# Fitting a minibinder to a YjbQ family protein

How do you hold on to a surface that water already serves so well? Our site on a YjbQ family protein mixes acidic side chains and arginines with a tryptophan and a few other nonpolar groups. A binder must repay each polar group it takes out of water.

The target sequence: MKIINVKTSVRTQMVDITSEVRRAITESGVKDGLCFVFVPHTTAGITINENADDDVKIDIVNALNRLIPQRGDYRHVEGNSDAHIKATLVGSSVVLAIEDGRPVLGTWQGVLFCEFDGPRKRKVIVKCVNSETSKR

Our starting design, a helical minibinder of 70 residues: GVPFTKEELLEMKRTLKRVGDEIMDFLSQLAKASGGETRMEILDFADRVNDALHAMMRMLTEMVREVEAQ

In silico complex, binder last:
Amino acid sequence: MKIINVKTSVRTQMVDITSEVRRAITESGVKDGLCFVFVPHTTAGITINENADDDVKIDIVNALNRLIPQRGDYRHVEGNSDAHIKATLVGSSVVLAIEDGRPVLGTWQGVLFCEFDGPRKRKVIVKCVNSETSKR
Amino acid sequence: GVPFTKEELLEMKRTLKRVGDEIMDFLSQLAKASGGETRMEILDFADRVNDALHAMMRMLTEMVREVEAQ
Repeated sequence: MKIINVKTSVRTQMVDITSEVRRAITESGVKDGLCFVFVPHTTAGITINENADDDVKIDIVNALNRLIPQRGDYRHVEGNSDAHIKATLVGSSVVLAIEDGRPVLGTWQGVLFCEFDGPRKRKVIVKCVNSETSKR
Repeated sequence: GVPFTKEELLEMKRTLKRVGDEIMDFLSQLAKASGGETRMEILDFADRVNDALHAMMRMLTEMVREVEAQ
């Protein structure tokens, strides 16, 4: 199990952690199997989406902020209900196949950490498991 | 200044997407047809090519933003 540390600089931010996930897979020694990526925070999430065109990340952030405004008639006294809702919509985990010691990703895909209540220091858990055929 | 129109840059981005997918598919097929050190060398090269494709797409995206700001 590996911990990726992510430092975010603004309230809502998508951070490419693909290189860190690749490194965690390499260090795990798993050549064929699954990689589980989990965000243990109630106001952050994880997704796989286009990484090469920064406008995609900008569009996602803008659309989420439009759909779930920071200001609203929320009951949560800490004032970050929008962050909790965005984290719920995006989700807290992804699973990647591992082949030849690498994550299986499409050409333009990356693993994107999603901050919804920054700036903060955040953790991402990466756990790799061998496929059944590799255990022999 | 950026020496291209917005329309030319958008066409370049579309071409890069298509060509990038074809290059990565070719490298994937070549690696699968290979074994041992050769397979690993091809996969390492494919990783570098993929990183370069992402960098090129970011460059074109920034050029579009510059043209739009003018």

Every structure and every change in binding here is computed by a model, and none is measured. Each trial edits the best design so far, which we call the working design.

## Trial 1

We begin with L16Q/H54Y/M57F/R65Y. Binder Leu16 grazes target Trp108, while binder His54 and Met57 rest against target Ala52 and Trp108. The histidine also hydrogen-bonds to the backbone of target Thr107, and binder Arg65 pairs with target Asp55.

This set is worth a look, because it severely impairs predicted binding. No reliable pose emerges, so we cannot assign blame.

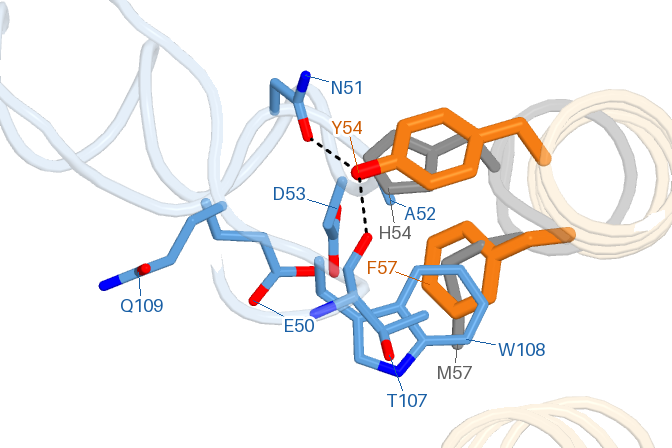
H54Y/M57F near target Ala52 and Trp108, with old side chains gray, new ones orange and target residues blue. Here and below, any dashes link polar atoms that lie close in one sampled model; the text follows the consensus of the predictions, so the two can differ.

## Trial 2

N50F/H54M replaces binder Asn50, which brushes target Thr107, and binder His54, which bonds to that threonine's backbone.

Note what follows: predicted binding goes far down. The model cannot place this variant with confidence. Methionine cannot reproduce histidine's hydrogen bond, though the bulky phenylalanine could also be responsible.

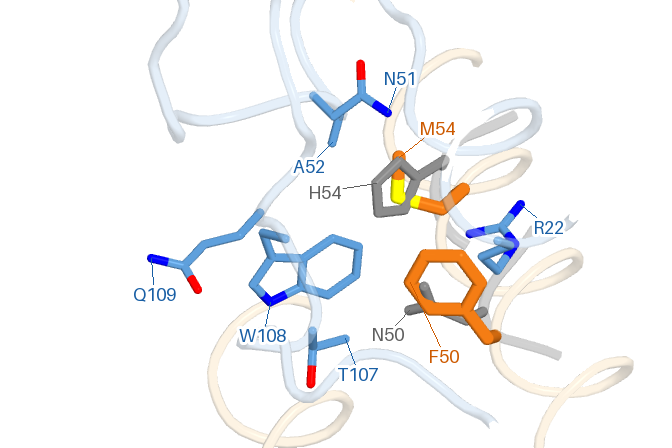
N50F/H54M beside target Ala52, Thr107 and Trp108.

## Trial 3

L16D/M40R/R58M/R65L changes the binder's salt bridge to target Asp55, along with light contacts around target Trp108, Arg102 and Asp54.

Computationally, this binder compares very unfavorably with the working design. Its pose is uncertain. Removing positive charges near the target's aspartates may contribute.

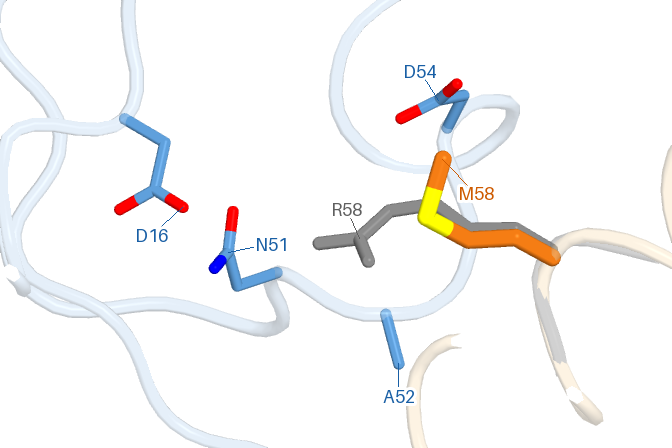
R58M laid onto the earlier pose, near target Asn51, Ala52 and Asp54.

## Trial 4

Next comes R39K/D44Y/H54S/R58N. Binder Arg39 and Asp44 form salt bridges with target Asp100 and Arg102, respectively, while binder His54 and, more loosely, Arg58 meet target Ala52.

Once these edits are made, the modelled grip is far looser. No dependable pose explains why, although losing the histidine ring or a charge pair could matter.

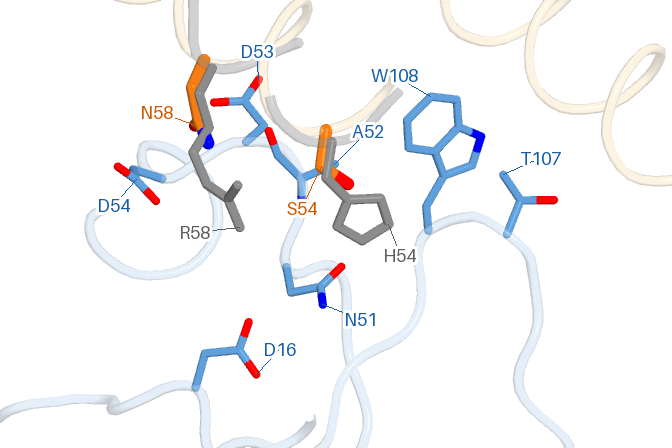
H54S/R58N near target Ala52, Asp54 and Trp108.

## Trial 5

Now take K17Y. In the binder's first helix, Lys17 pairs with target Glu50 and leans on target Trp108.

With this variant, binding is expected to increase, and K17Y enters the working design. The tyrosine hydrogen-bonds to Glu50 and lies against both target residues, while binder Asn50 gains a bond to the backbone of target Thr107. A broad side chain with a polar tip probably suits this mixed patch.

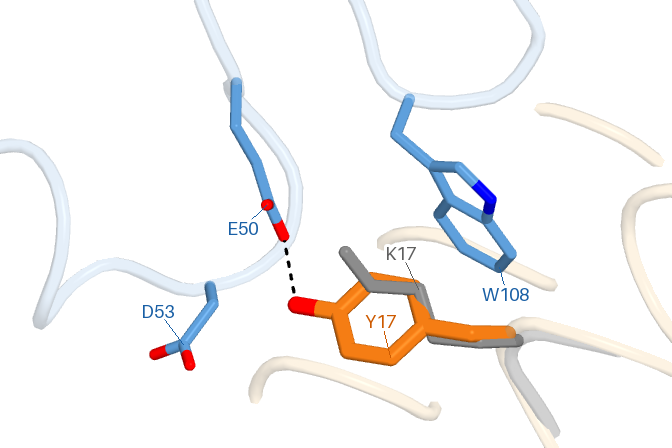
K17Y beside target Glu50 and Trp108.

## Trial 6

Y17L/M40F/L43P/L53R changes that tyrosine, the binder's Met40 and Leu43 near target Asp100 and Arg102, and its Leu53 against target Trp108.

This combination deserves attention because predicted binding suffers badly. There is no trustworthy pose. Proline may disrupt the second helix, and arginine may fit poorly where leucine met the tryptophan.

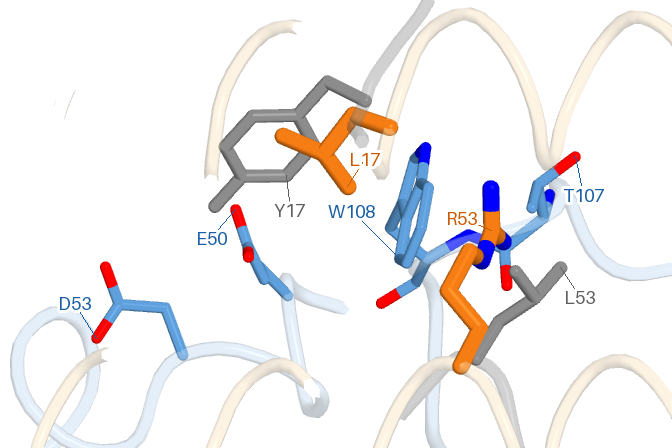
Y17L/L53R laid onto the earlier pose, near target Glu50 and Trp108.

## Trial 7

Consider M57V/R65P. Binder Met57 covers target Ala52, Asp53 and Trp108, and binder Arg65 pairs with target Asp55.

Note the result: predicted binding goes down. Valine keeps methionine's partners, but proline makes no lasting contact. The missing salt bridge or a strained helix may be responsible, though we cannot clear the valine.

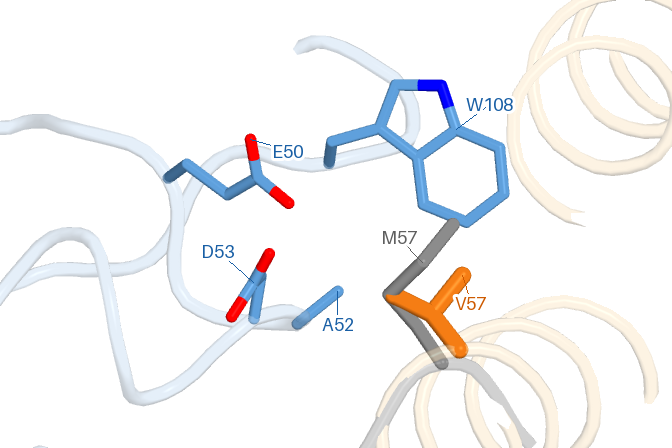
M57V against target Ala52, Asp53 and Trp108.

## Trial 8

M40Q/D47Q alters two second-helix neighbors of target Arg102: the methionine skims it, and the aspartate forms a salt bridge with it.

Computationally, this binder compares favorably with the working design, and both edits carry forward. Binder Gln40 hydrogen-bonds to target Arg102, and binder Gln47 settles against target Arg22, which loses its salt bridge to binder Asp51. Neutral amides may suit these arginines, but neither edit is tested alone.

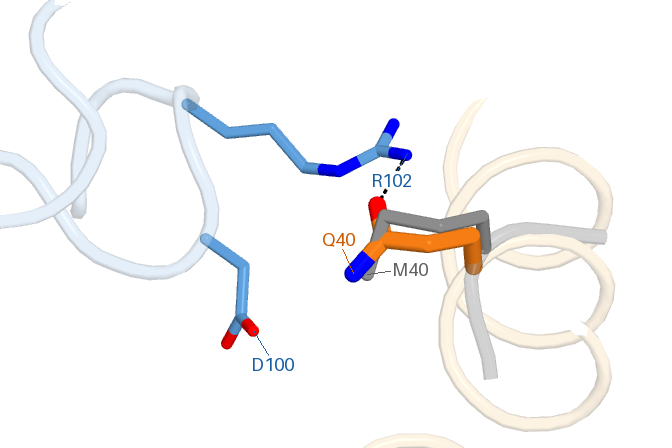
M40Q beside target Asp100 and Arg102.

## Trial 9

We turn to G20Q/L43E/H54G/R65N. Binder Gly20 and His54 face target Thr107 and Trp108, binder Leu43 meets target Asp100 and Arg102, and binder Arg65 reaches target Asp55.

Once these are changed, the binder is predicted to hold far more loosely, with no settled pose. Glycine removes the histidine ring and tends to destabilize helices, one of several possible causes.

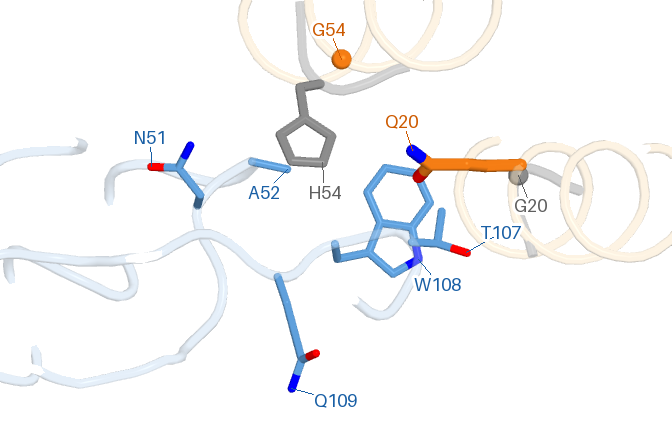
G20Q/H54G laid onto the earlier pose, near target Thr107 and Trp108.

## Trial 10

L53P replaces a leucine in the middle of the binder's second helix, where it touches target Trp108.

For this variant, binding is expected to decrease sharply. Proline still touches the tryptophan, so the likelier trouble is the backbone: proline lacks the amide hydrogen that a helix needs.

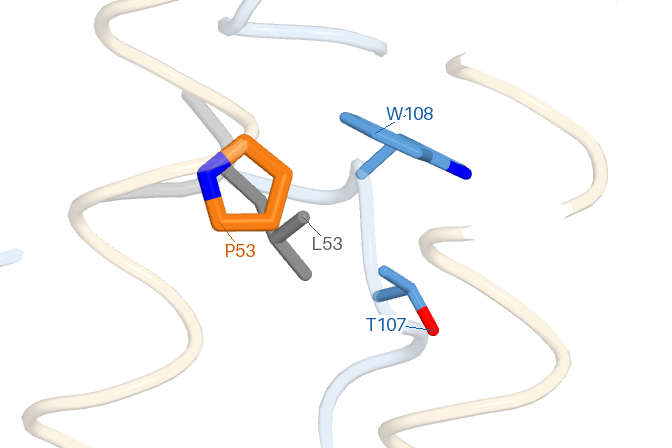
L53P beside target Thr107 and Trp108.

## Trial 11

In D21L/H54F, the binder's outgoing aspartate hydrogen-bonds to target Thr107 and Trp108, and its histidine to the Thr107 backbone.

The pair is instructive, because it greatly impairs predicted binding. Both replacements still lie against the target, but those hydrogen bonds vanish, as do the target contacts of binder Gln40, Gln47 and Arg58. Nonpolar contact apparently cannot replace polar bonding here, though the edits are not separated.

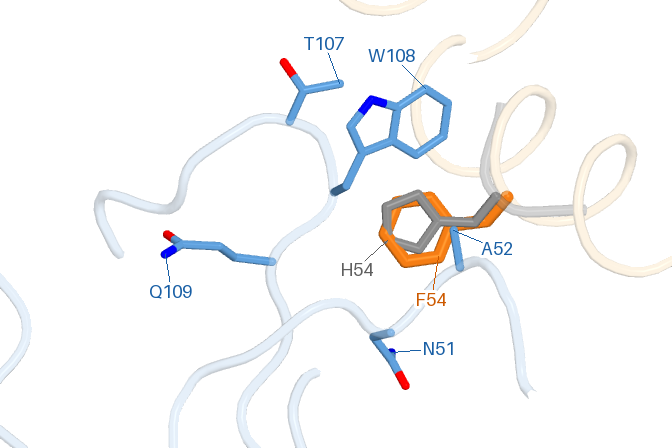
H54F among target Asn51, Ala52, Thr107 and Trp108.

## Trial 12

Now we try E41A/N50I/D51E/R65W. Binder Glu41 has no steady partner, binder Asn50 bonds to target Thr107, binder Asp51 grazes target Arg22, and binder Arg65 pairs with target Asp55.

Note the outcome: predicted binding goes up, and all four edits stay. Binder Trp65 lies against target Asp54 and Ile58 and hydrogen-bonds to Asp55, while the other new residues make little or no contact. Binder Lys13 gains a salt bridge to Asp55, although binder Asp21 loses its Thr107 bond and binder Glu62 approaches the like-charged Asp54. The broad indole plausibly helps, but the credit belongs to the set.

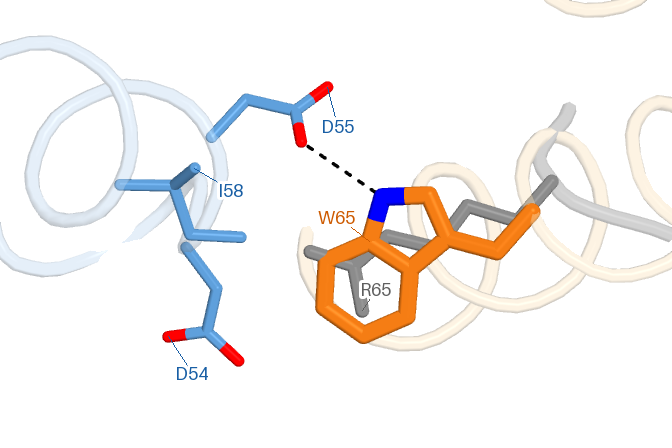
R65W beside target Asp54, Asp55 and Ile58.

## Trial 13

D21N/M24Q/L53H/T61I edits binder Asp21 and Leu53 at target Trp108, binder Met24 at target Thr107, and binder Thr61, which hydrogen-bonds to target Asp53.

Computationally, this binder falls far short of the working design. Each position keeps its partner, but isoleucine cannot hydrogen-bond to Asp53, and binder Lys13 loses target Asp55. Those losses, or added polarity around the tryptophan, may explain the drop.

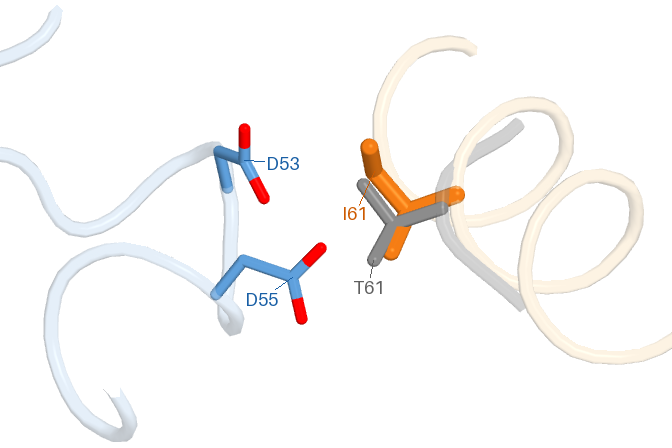
T61I near target Asp53 and Asp55.

## Trial 14

L43R replaces the binder leucine resting against target Asp100 and Arg102.

Once it is made, the predicted grip loosens. Yet the arginine forms salt bridges with target Glu99 and Asp100. Perhaps they fail to repay the cost of placing a positive charge against Arg102. Binder Gln47 also loses a hydrogen bond to target Arg22.

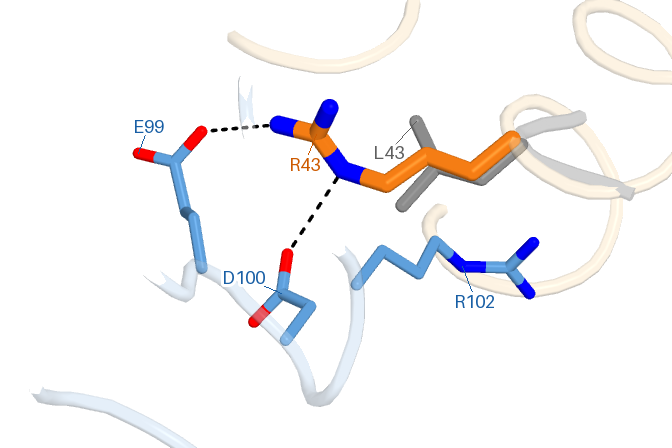
L43R among target Glu99, Asp100 and Arg102.

## Trial 15

Y17R/M57F changes binder Tyr17, against target Glu50 and Trp108, and binder Met57, against target Ala52 and Asp53.

Here binding is expected to stay about level, and the working design stands. Arginine pairs with Glu50 and still touches Trp108, while phenylalanine keeps methionine's partners. Both may be adequate substitutes, or their effects may cancel.

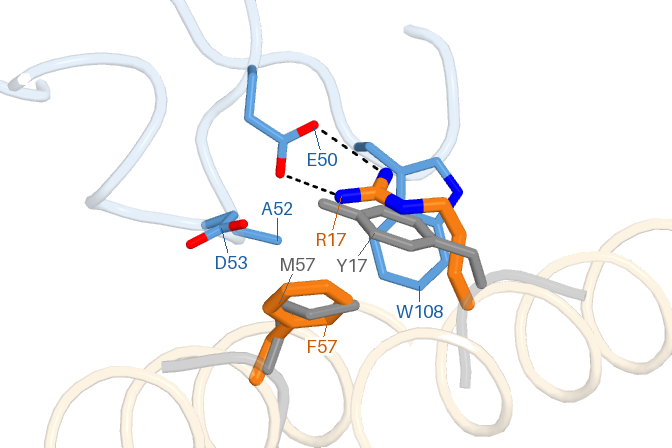
Y17R/M57F near target Glu50, Ala52, Asp53 and Trp108.

## Trial 16

M57F/W65K repeats that methionine edit and replaces binder Trp65, which touches target Asp54, Asp55 and Ile58.

This pairing merits a look, because it impairs predicted binding. Phenylalanine keeps the old contacts and adds target Trp108, but lysine only grazes Asp55 and Ile58. Given the previous trial, losing the indole is the likelier cause.

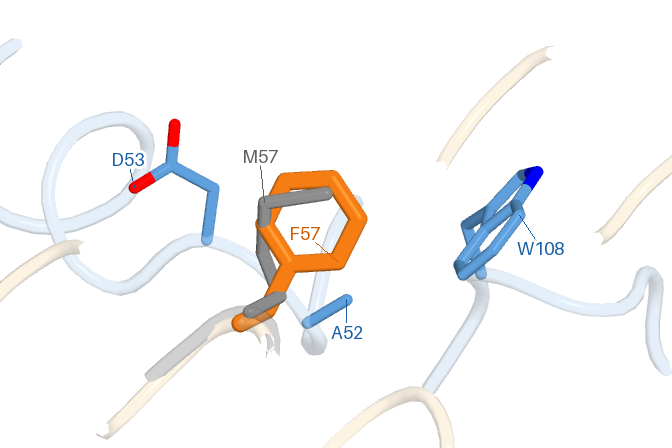
M57F against target Ala52, Asp53 and Trp108.

## Trial 17

T61N replaces the binder threonine that hydrogen-bonds to target Asp53.

Note the effect: predicted binding goes down. Asparagine keeps the bond, but binder Trp65 loses touch with target Ile58. The different shape may shift this end of the helix.

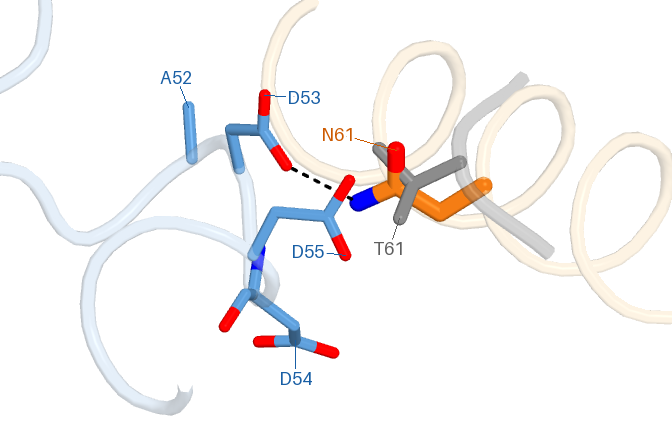
T61N near target Asp53, Asp54 and Asp55.

## What this target wants

The best design comes from trial 12 and carries K17Y/M40Q/E41A/D47Q/N50I/D51E/R65W. It is predicted to bind far better than the starting design, with a confidently modelled interface.

Its sequence: GVPFTKEELLEMKRTLYRVGDEIMDFLSQLAKASGGETRQAILDFAQRVIEALHAMMRMLTEMVWEVEAQ

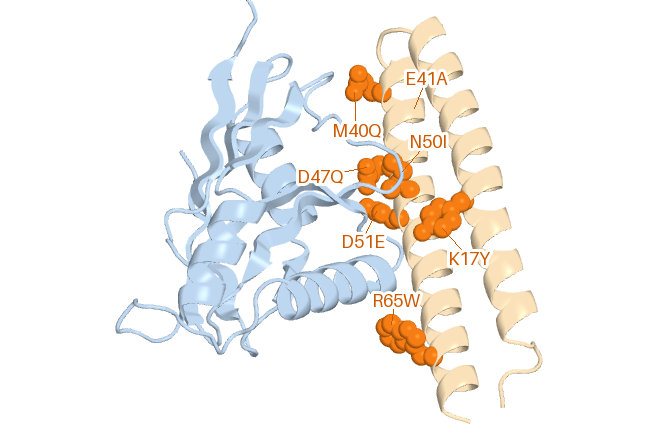
The final complex, with the target pale blue, the binder pale orange and side chains that differ from the start as orange spheres.

Around target Thr107 and Trp108, the predictions favor hydrogen bonds from binder Asp21 and His54, with nonpolar support from binder Met24, Leu53 and nearby Met57. Binder position 17 suits a large, polar-tipped side chain spanning target Glu50 and Trp108: tyrosine, or possibly arginine.

Along target Asp53 to Ile58, they favor binder Lys13 for charge pairing, Thr61 for a compact hydrogen bond and Trp65 for broad contact. Near target Arg22, Asp100 and Arg102, they favor binder Gln40, Gln47 and nonpolar Leu43, alongside the salt bridges of binder Arg39 and Asp44.

They disfavor proline in the second helix, and every variant that replaces binder His54, although that residue is never edited alone. Nor do extra salt bridges guarantee a predicted gain: on this charged surface, shape and well-placed hydrogen bonds appear to matter at least as much.